# Side chain by side chain: a minibinder for a streptococcal secretion protein

The target was a Type VII secretion protein from Streptococcus.

Target sequence: MGMGVTADLDMLVQAAKETKKVQERLAIQGALSAKQGDWESQSFDLQSRLETKASELQTLAQGTIASELADCFTGQAADSAVAYLAEWPQADFSSLIRA

Starting binder sequence: LEEELKKLEKFLEDVEVQRKFLNSAEKFVKESKEMSKKQKKKTLKNIKKRQKVLKEYENLLKELKSITEEFKEVVDHH

Predicted structure:
């Protein structure tokens, strides 16, 4: 009876530990899921605003600064400056939105 | 998440390249003897507009990076 009672107590203690581990995992999983949802929502909003600013930068480069630099420079230097300003920053943003 | 943070760091590096270019262009225009006063005023106004929008863009990138770093800490620590 002594050895059987001791083994029963060890089984109950181990079962209680396993139950507590499961409860802790579920709580952590729930908190992570909620935090992930918050992050995804904020990230989407910021990326949309980033795309708006990128469009503004492209418009400013193409419509005004490129024309004015071309008036002041001739040849390859003007062409390089115009090309550099015209392509920035549209090249990189669509990849951030992929989830 | 690490991949997204690397992309954001690359975008911030690109912003810095563009800032240095605009600063150099601003200096060139201010010091030019070949540009008329009218050309300088117009070009500087447009350079300043782009610098402002670039700063706003940079601030949004930094905010996105900050919230992504915070979420990565949550993931790494449970």
């Amino acid at each position: 009876m002594g050895m059987g009672v001791t083994a029963d107590l060890d089984m109950l203690v181990q079962a209680a530990k396993e139950t507590k581990k499961v409860q802790e995992r579920l709580a952590i999983q729930g908190a992570l899921s909620a935090k992930q949802g918050d992050w995804e929502s904020q990230s989407f909003d910021l990326q949309s605003r980033l795309e708006t600013k990128a469009s503004e930068l492209q418009t400013l480069a193409q419509g005004t600064i490129a024309s004015e630099l071309a008036d002041c420079f001739t040849g390859q230097a003007a062409d390089s400056a115009v090309a550099y300003l015209a392509e920035w920053p549209q090249a990189d943003f669509s990849s951030l939105i992929r989830a | 998440l690490e991949e997204e943070l690397k992309k954001l760091e690359k975008f911030l590096e690109d912003v810095e390249v563009q800032r240095k270019f605009l600063n150099s262009a601003e200096k060139f225009v201010k010091e030019s003897k070949e540009m008329s006063k009218k050309q300088k005023k117009k070009t500087l106004k447009n350079i300043k507009k782009r610098q402002k929008v670039l700063k706003e863009y940079e601030n949004l990138l930094k905010e996105l990076k900050s919230i992504t770093e915070e979420f990565k800490e949550v993931v790494d620590h449970h």

All structures and changes in binding described here were predicted by computer, with nothing measured at the bench.

## 1. Met35 to Val, Lys49 to Tyr, Leu60 to Arg

In the starting binder, the first baseline, Met35 touched target Cys72, Lys49 met target Leu60, and Leu60 lay against target Arg49 and Leu50. Mutating them together caused a large predicted loss. The variant could not be placed reliably on the target. An arginine beside target Arg49 may have been repelled, but no single mutation could be blamed.

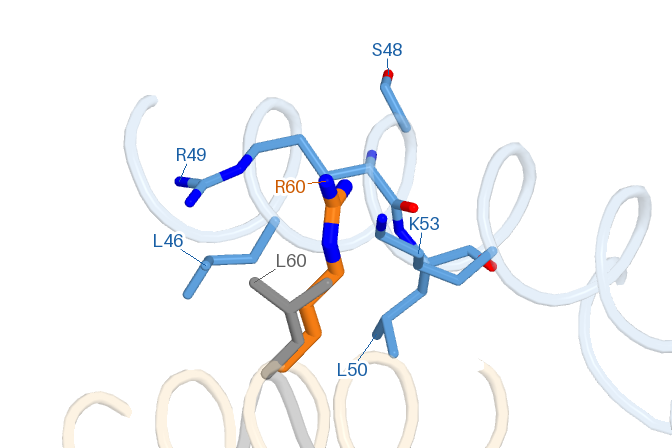
Binder Leu60 to Arg, overlaid on the baseline pose, with the old side chain gray, the new one orange, and target residues including Arg49 and Leu50 blue. In every panel, a dashed line is a polar contact in that particular model; the description keeps to bonds found in a majority of the models.

## 2. Lys7 to Arg, Leu54 to Pro, Glu56 to Leu

Binder Lys7 touched target Leu96, Leu54 rested against target Leu57 and Trp88, and Glu56 formed a salt bridge with target Lys53. Computed binding went down sharply, leaving no trustworthy pose. Proline disrupts helices and leucine cannot form a salt bridge, so either could have contributed.

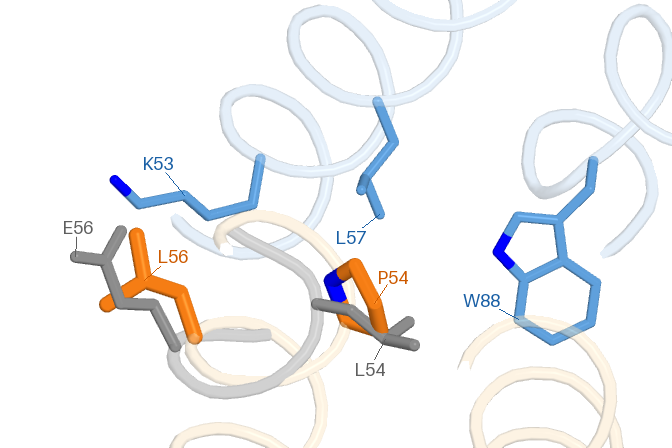
Leu54 to Pro and Glu56 to Leu, overlaid on the baseline pose near target Lys53, Leu57 and Trp88.

## 3. Phe28 to Tyr

Phe28, in the binder's first helix, leaned on target Phe73. With tyrosine, predicted binding held steady. The ring kept that contact, and its added hydroxyl apparently offered little.

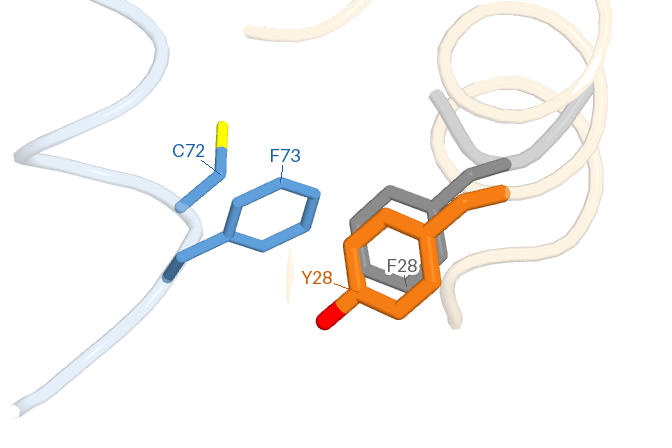
Phe28 to Tyr beside target Cys72 and Phe73.

## 4. Phe28 to Val

Valine replaced the same binder ring next to target Phe73. The modelled interface fared about as well as the baseline. Valine still reached Phe73, suggesting that this contact did not require an aromatic partner.

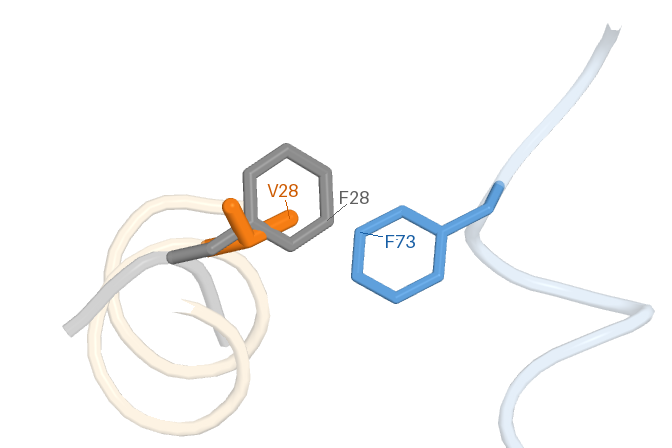
Phe28 to Val beside target Phe73.

## 5. Lys7 to Leu

Binder Lys7 lay against target Leu96. Leucine left computed binding essentially unchanged. It found no consistent partner, so the lysine's contact probably mattered little in this baseline.

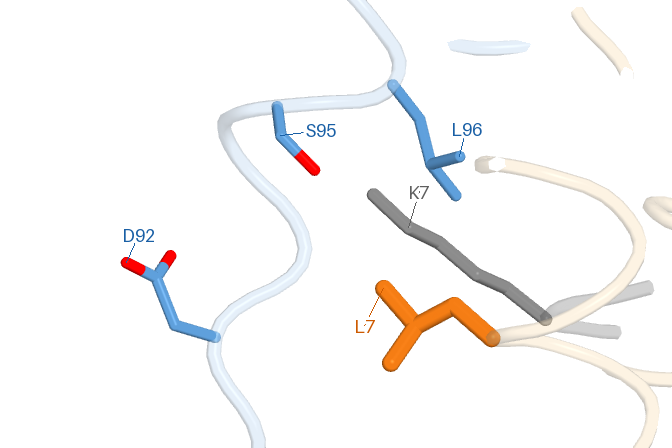
Lys7 to Leu near target Asp92, Ser95 and Leu96.

## 6. Leu1 to Ile

Leu1, at the binder's tip, touched target Trp39. Its isomer brought neither a predicted gain nor a loss. Isoleucine made no lasting contact, which suggested that this one was dispensable here.

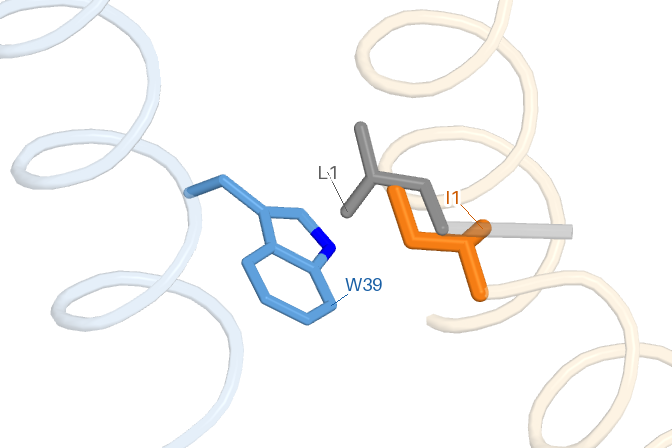
Leu1 to Ile near target Trp39.

## 7. Arg50 to Ala

Arg50, in the binder's second helix, lay among target Leu57, Leu60 and Ile65 and hydrogen-bonded to the backbone of that Leu57. The modelled interface improved with alanine, and this variant became the baseline.

Ala50 touched only target Leu60, while binder Ile47 now reached target Ile65 and binder Ser32 reached target Phe73. Holding a charged group against a hydrophobic patch, partly away from water, may have cost more than the hydrogen bond repaid.

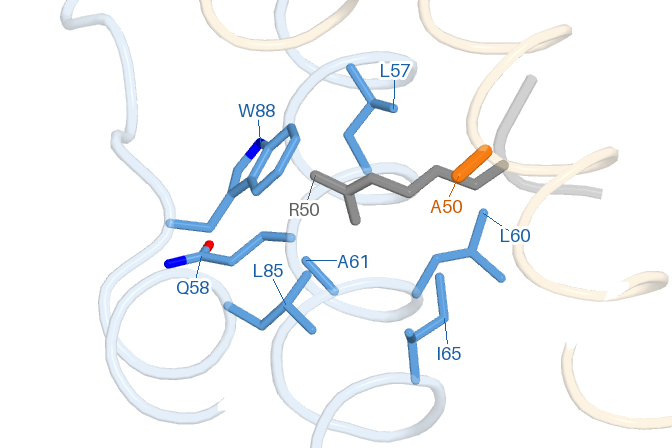
Arg50 to Ala among target Leu57, Leu60 and Ile65.

## 8. Gln18 to Met, Phe21 to Ile, Ile67 to Asn

Binder Gln18 touched target Trp88; Phe21 covered target Ala81, Tyr84 and Leu85; and Ile67 met target Trp39, Gln42 and Leu46. Computed binding stayed level, and the baseline was kept.

Met18 contacted target Trp88 and Pro89, Ile21 met target Tyr84, Leu85 and Trp88, and Asn67 traded packing for a hydrogen bond to target Gln42. Gains and losses may have cancelled.

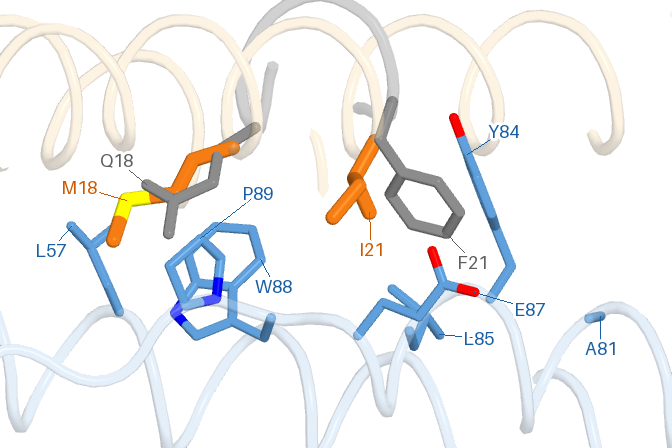
Gln18 to Met and Phe21 to Ile near target Tyr84, Leu85, Trp88 and Pro89.

## 9. Ala50 to Leu

Binder Ala50 reached only target Leu60. Enlarging it made no real difference to predicted binding, so alanine stayed. Leucine added contacts with target Leu57, Ala61, Ile65 and Trp88. Since small and large nonpolar residues did equally well, arginine's drawback was probably its charge more than its bulk.

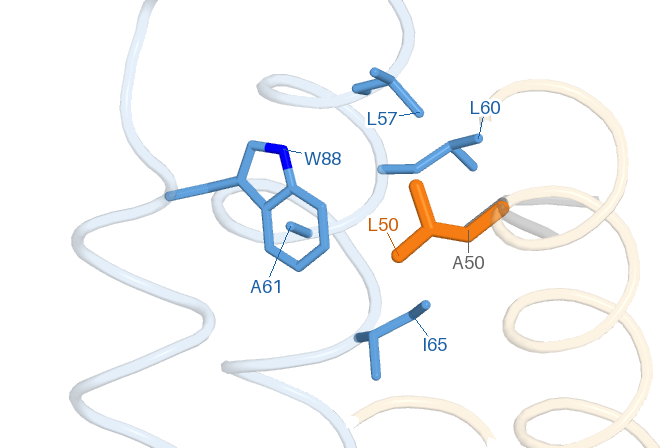
Ala50 to Leu among target Leu57, Leu60, Ala61, Ile65 and Trp88.

## 10. His78 to Ala

The binder's terminal His78 only grazed target Leu32. The modelled interface was no better or worse with alanine. The new residue had no stable contact, consistent with this end contributing little.

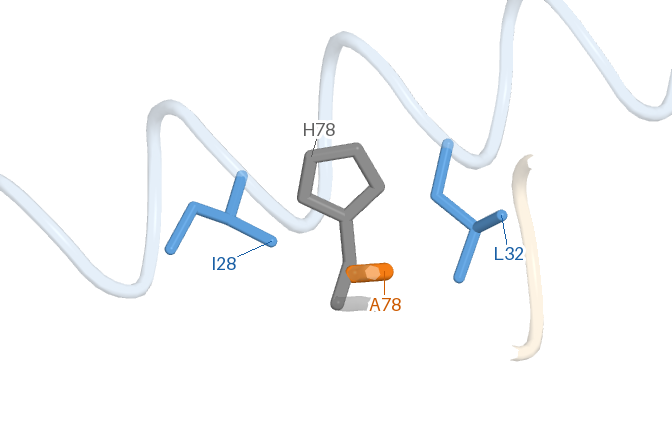
His78 to Ala near target Ile28 and Leu32.

## 11. Glu34 to Ser

Glu34, in the loop between the binder's helices, rested on target Phe73. Computed binding hardly moved. Serine merely brushed target Cys72 and Phe73, so a long side chain seemed unnecessary.

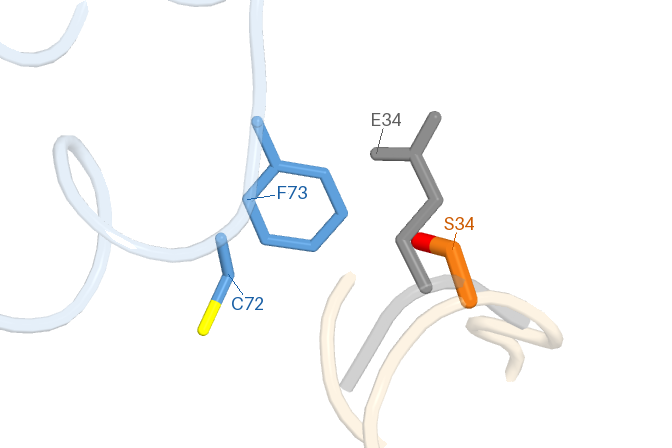
Glu34 to Ser near target Cys72 and Phe73.

## 12. Phe11 to Ala

Binder Phe11 sat against target Ala91 and Phe93. Removing the ring left predicted binding about the same. Ala11 still touched target Phe93, while binder Leu8 and Leu64 picked up target Phe93 and Leu96 respectively, perhaps compensating.

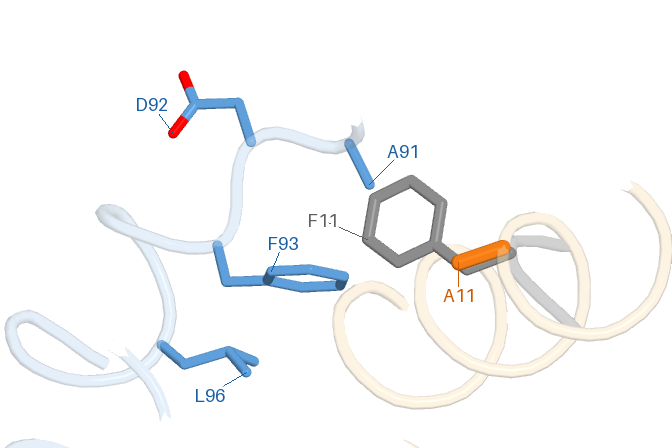
Phe11 to Ala near target Ala91, Phe93 and Leu96.

## 13. Glu4 to Ile

Glu4, early in the binder's first helix, touched target Leu96. The prediction was a tie with the baseline. Isoleucine kept that contact and added target Trp39, but the extra hydrophobic contact apparently earned little.

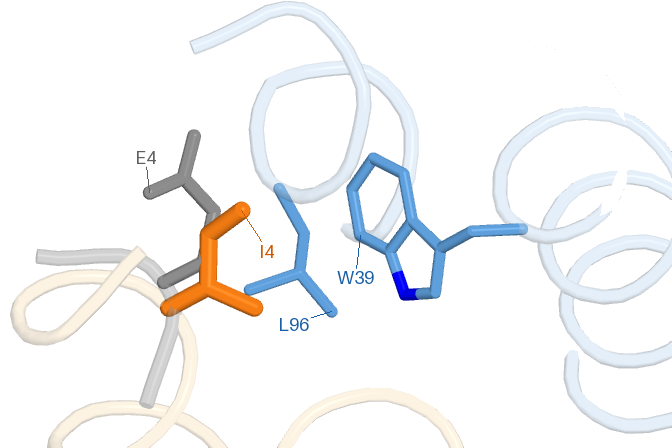
Glu4 to Ile near target Trp39 and Leu96.

## 14. Glu34 to Tyr

Binder Glu34, next to target Phe73, was exchanged for an aromatic residue. Computed binding remained flat. Tyrosine touched the same partner, and together with the serine result this suggested a permissive position.

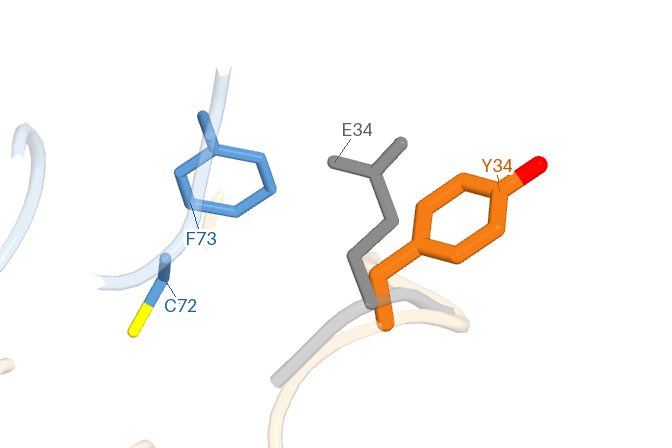
Glu34 to Tyr beside target Cys72 and Phe73.

## 15. Glu4 to Thr, Phe21 to Met, Phe71 to Leu

Binder Glu4 touched target Leu96; Phe21 covered target Ala81, Tyr84 and Leu85; and Phe71 lay along target Lys35, Gln36 and Trp39. The combination gave a predicted gain, and all three mutations joined Ala50 in the baseline.

Thr4 added a hydrogen bond to the backbone of target Leu96. Met21 lay against target Tyr84, Leu85, Glu87 and Trp88, while Leu71 kept its predecessor's partners. Binder Lys7 also bonded to the backbone of target Ser95, and binder Asp14 and Val17 reached target Pro89. The first helix may have settled better against the target's loop, though no mutation could be credited alone, and those last contacts had also appeared in variant 8 without benefit.

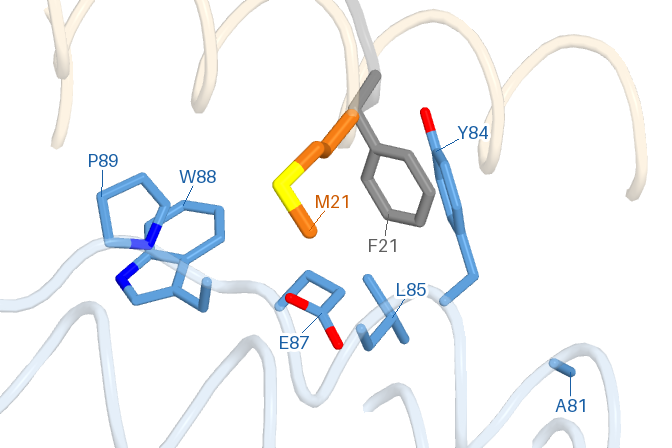
Phe21 to Met near target Tyr84, Leu85, Glu87 and Trp88.

## 16. Gln18 to Met, Ile67 to Leu, Thr68 to Val

Binder Gln18 touched target Trp88 and Pro89, hydrogen-bonding to the proline's backbone. Ile67 met target Trp39 and Gln42, and Thr68 hydrogen-bonded to that tryptophan. The modelled interface deteriorated severely.

Met18 kept its neighbors without the bond, Leu67 additionally reached target Ser43, and Val68 had no consistent partner. Binder Leu1 also lost target Trp39, and Leu71 lost target Lys35 and Gln36. Valine resembles threonine in shape but lacks its hydroxyl, and methionine lacks glutamine's amide, so the missing hydrogen bonds were plausible causes, although neither was tested alone.

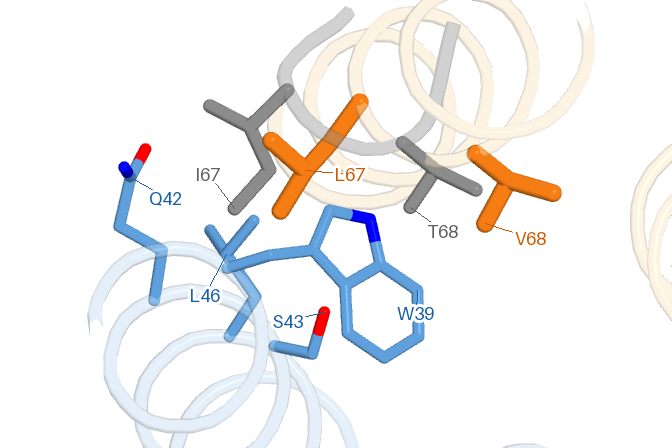
Ile67 to Leu and Thr68 to Val near target Trp39, Gln42 and Ser43.

## 17. Leu1 to Tyr

Binder Leu1 rested against target Trp39. Tyrosine produced a large predicted loss. It still touched Trp39, and binder Leu64 gained target Leu96, so the contacts did not explain the result.

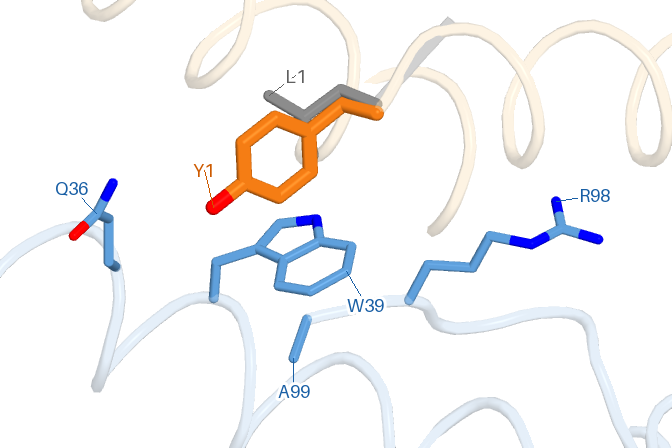
Leu1 to Tyr near target Gln36, Trp39 and Arg98.

## 18. Met21 to Asp

Binder Met21 stretched across target Tyr84, Leu85, Glu87 and Trp88. With aspartate, computed binding went down. Of those partners only Tyr84 remained, and the binder lost its bond to the backbone of target Ser95, along with the contacts from Asp14 and Val17 to target Pro89. A short, negative side chain probably suited this largely hydrophobic patch poorly, especially near target Glu87.

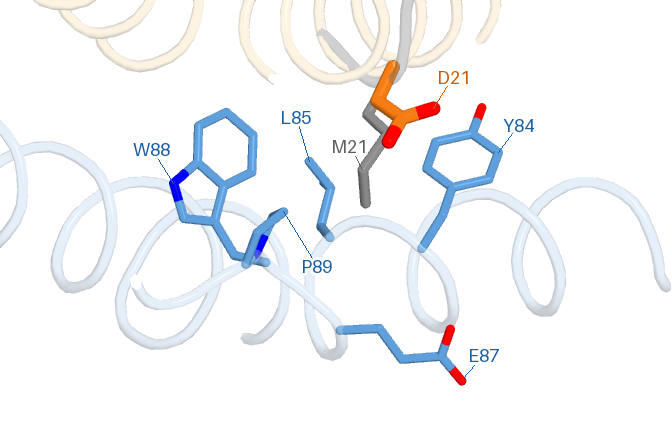
Met21 to Asp near target Tyr84, Leu85, Glu87 and Trp88.

## 19. Thr4 to Phe, Lys7 to Met, Ala50 to Ile

Binder Thr4 and Lys7 hydrogen-bonded to target Leu96 and Ser95 respectively, while Ala50 touched target Leu60. The modelled interface deteriorated.

Phe4 met target Trp39 and Leu96, Met7 touched target Leu96, and Ile50 stayed on target Leu60. Hydrophobic contact may have been a poor substitute for the lost hydrogen bonds, though the three effects could not be separated.

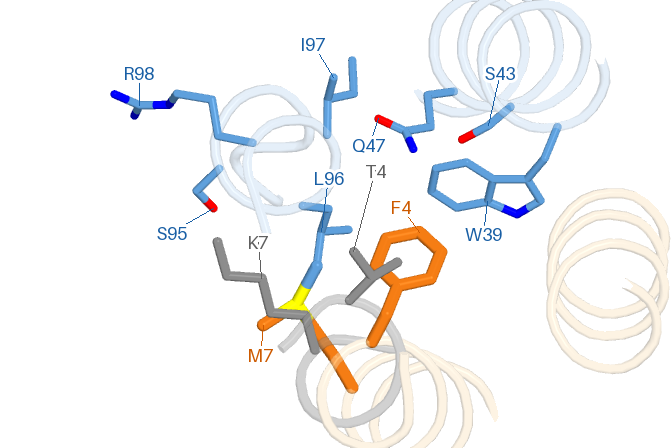
Thr4 to Phe and Lys7 to Met near target Trp39, Ser95 and Leu96.

## The best design

Variant 15 came out on top, carrying Glu4 to Thr, Phe21 to Met, Arg50 to Ala and Phe71 to Leu. It showed a large predicted gain over the start and a confidently modelled interface.

Final sequence: LEETLKKLEKFLEDVEVQRKMLNSAEKFVKESKEMSKKQKKKTLKNIKKAQKVLKEYENLLKELKSITEELKEVVDHH

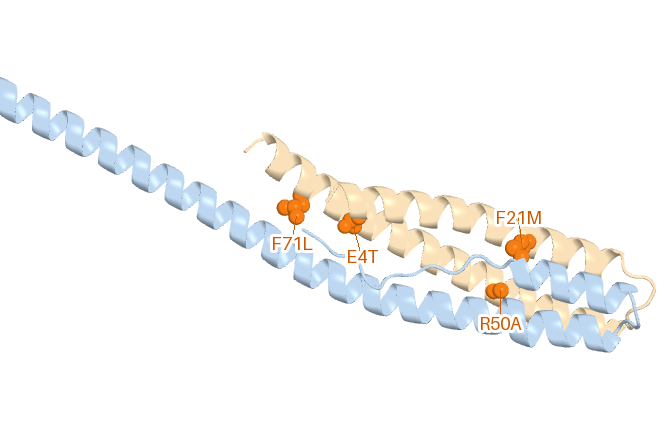
The final complex, with the target pale blue, the binder pale orange, and side chains that differ from the start as orange spheres.

## What this target wants from a binder

The predictions favored a long, mostly hydrophobic face supported by polar contacts. On the binder's second helix, Val53, Leu54, Tyr57, Leu60, Leu61 and Leu64 covered the stripe formed by target Leu46, Leu50 and Leu57. Binder Glu56 paired with target Lys53, Thr43 and Asn46 bonded to target Glu68, and Thr68 bonded to target Trp39. The clearest single preference was for alanine or leucine over arginine at binder position 50.

On the first helix, the predictions favored a nonpolar residue at position 21, facing target Tyr84, Leu85 and Trp88. They also appeared to favor hydrogen-bonding side chains at binder positions 4, 7 and 18 along the target's loop, although that evidence came from combined mutations.

Binder positions 11, 28, 34 and 78 tolerated the substitutions tried, and extra contacts alone did not ensure a predicted gain. The predictions argued against aspartate at binder position 21 and tyrosine at position 1. Less directly, they warned against proline within a helix, arginine facing target Arg49, and trading the best design's hydrogen bonds for hydrophobic side chains.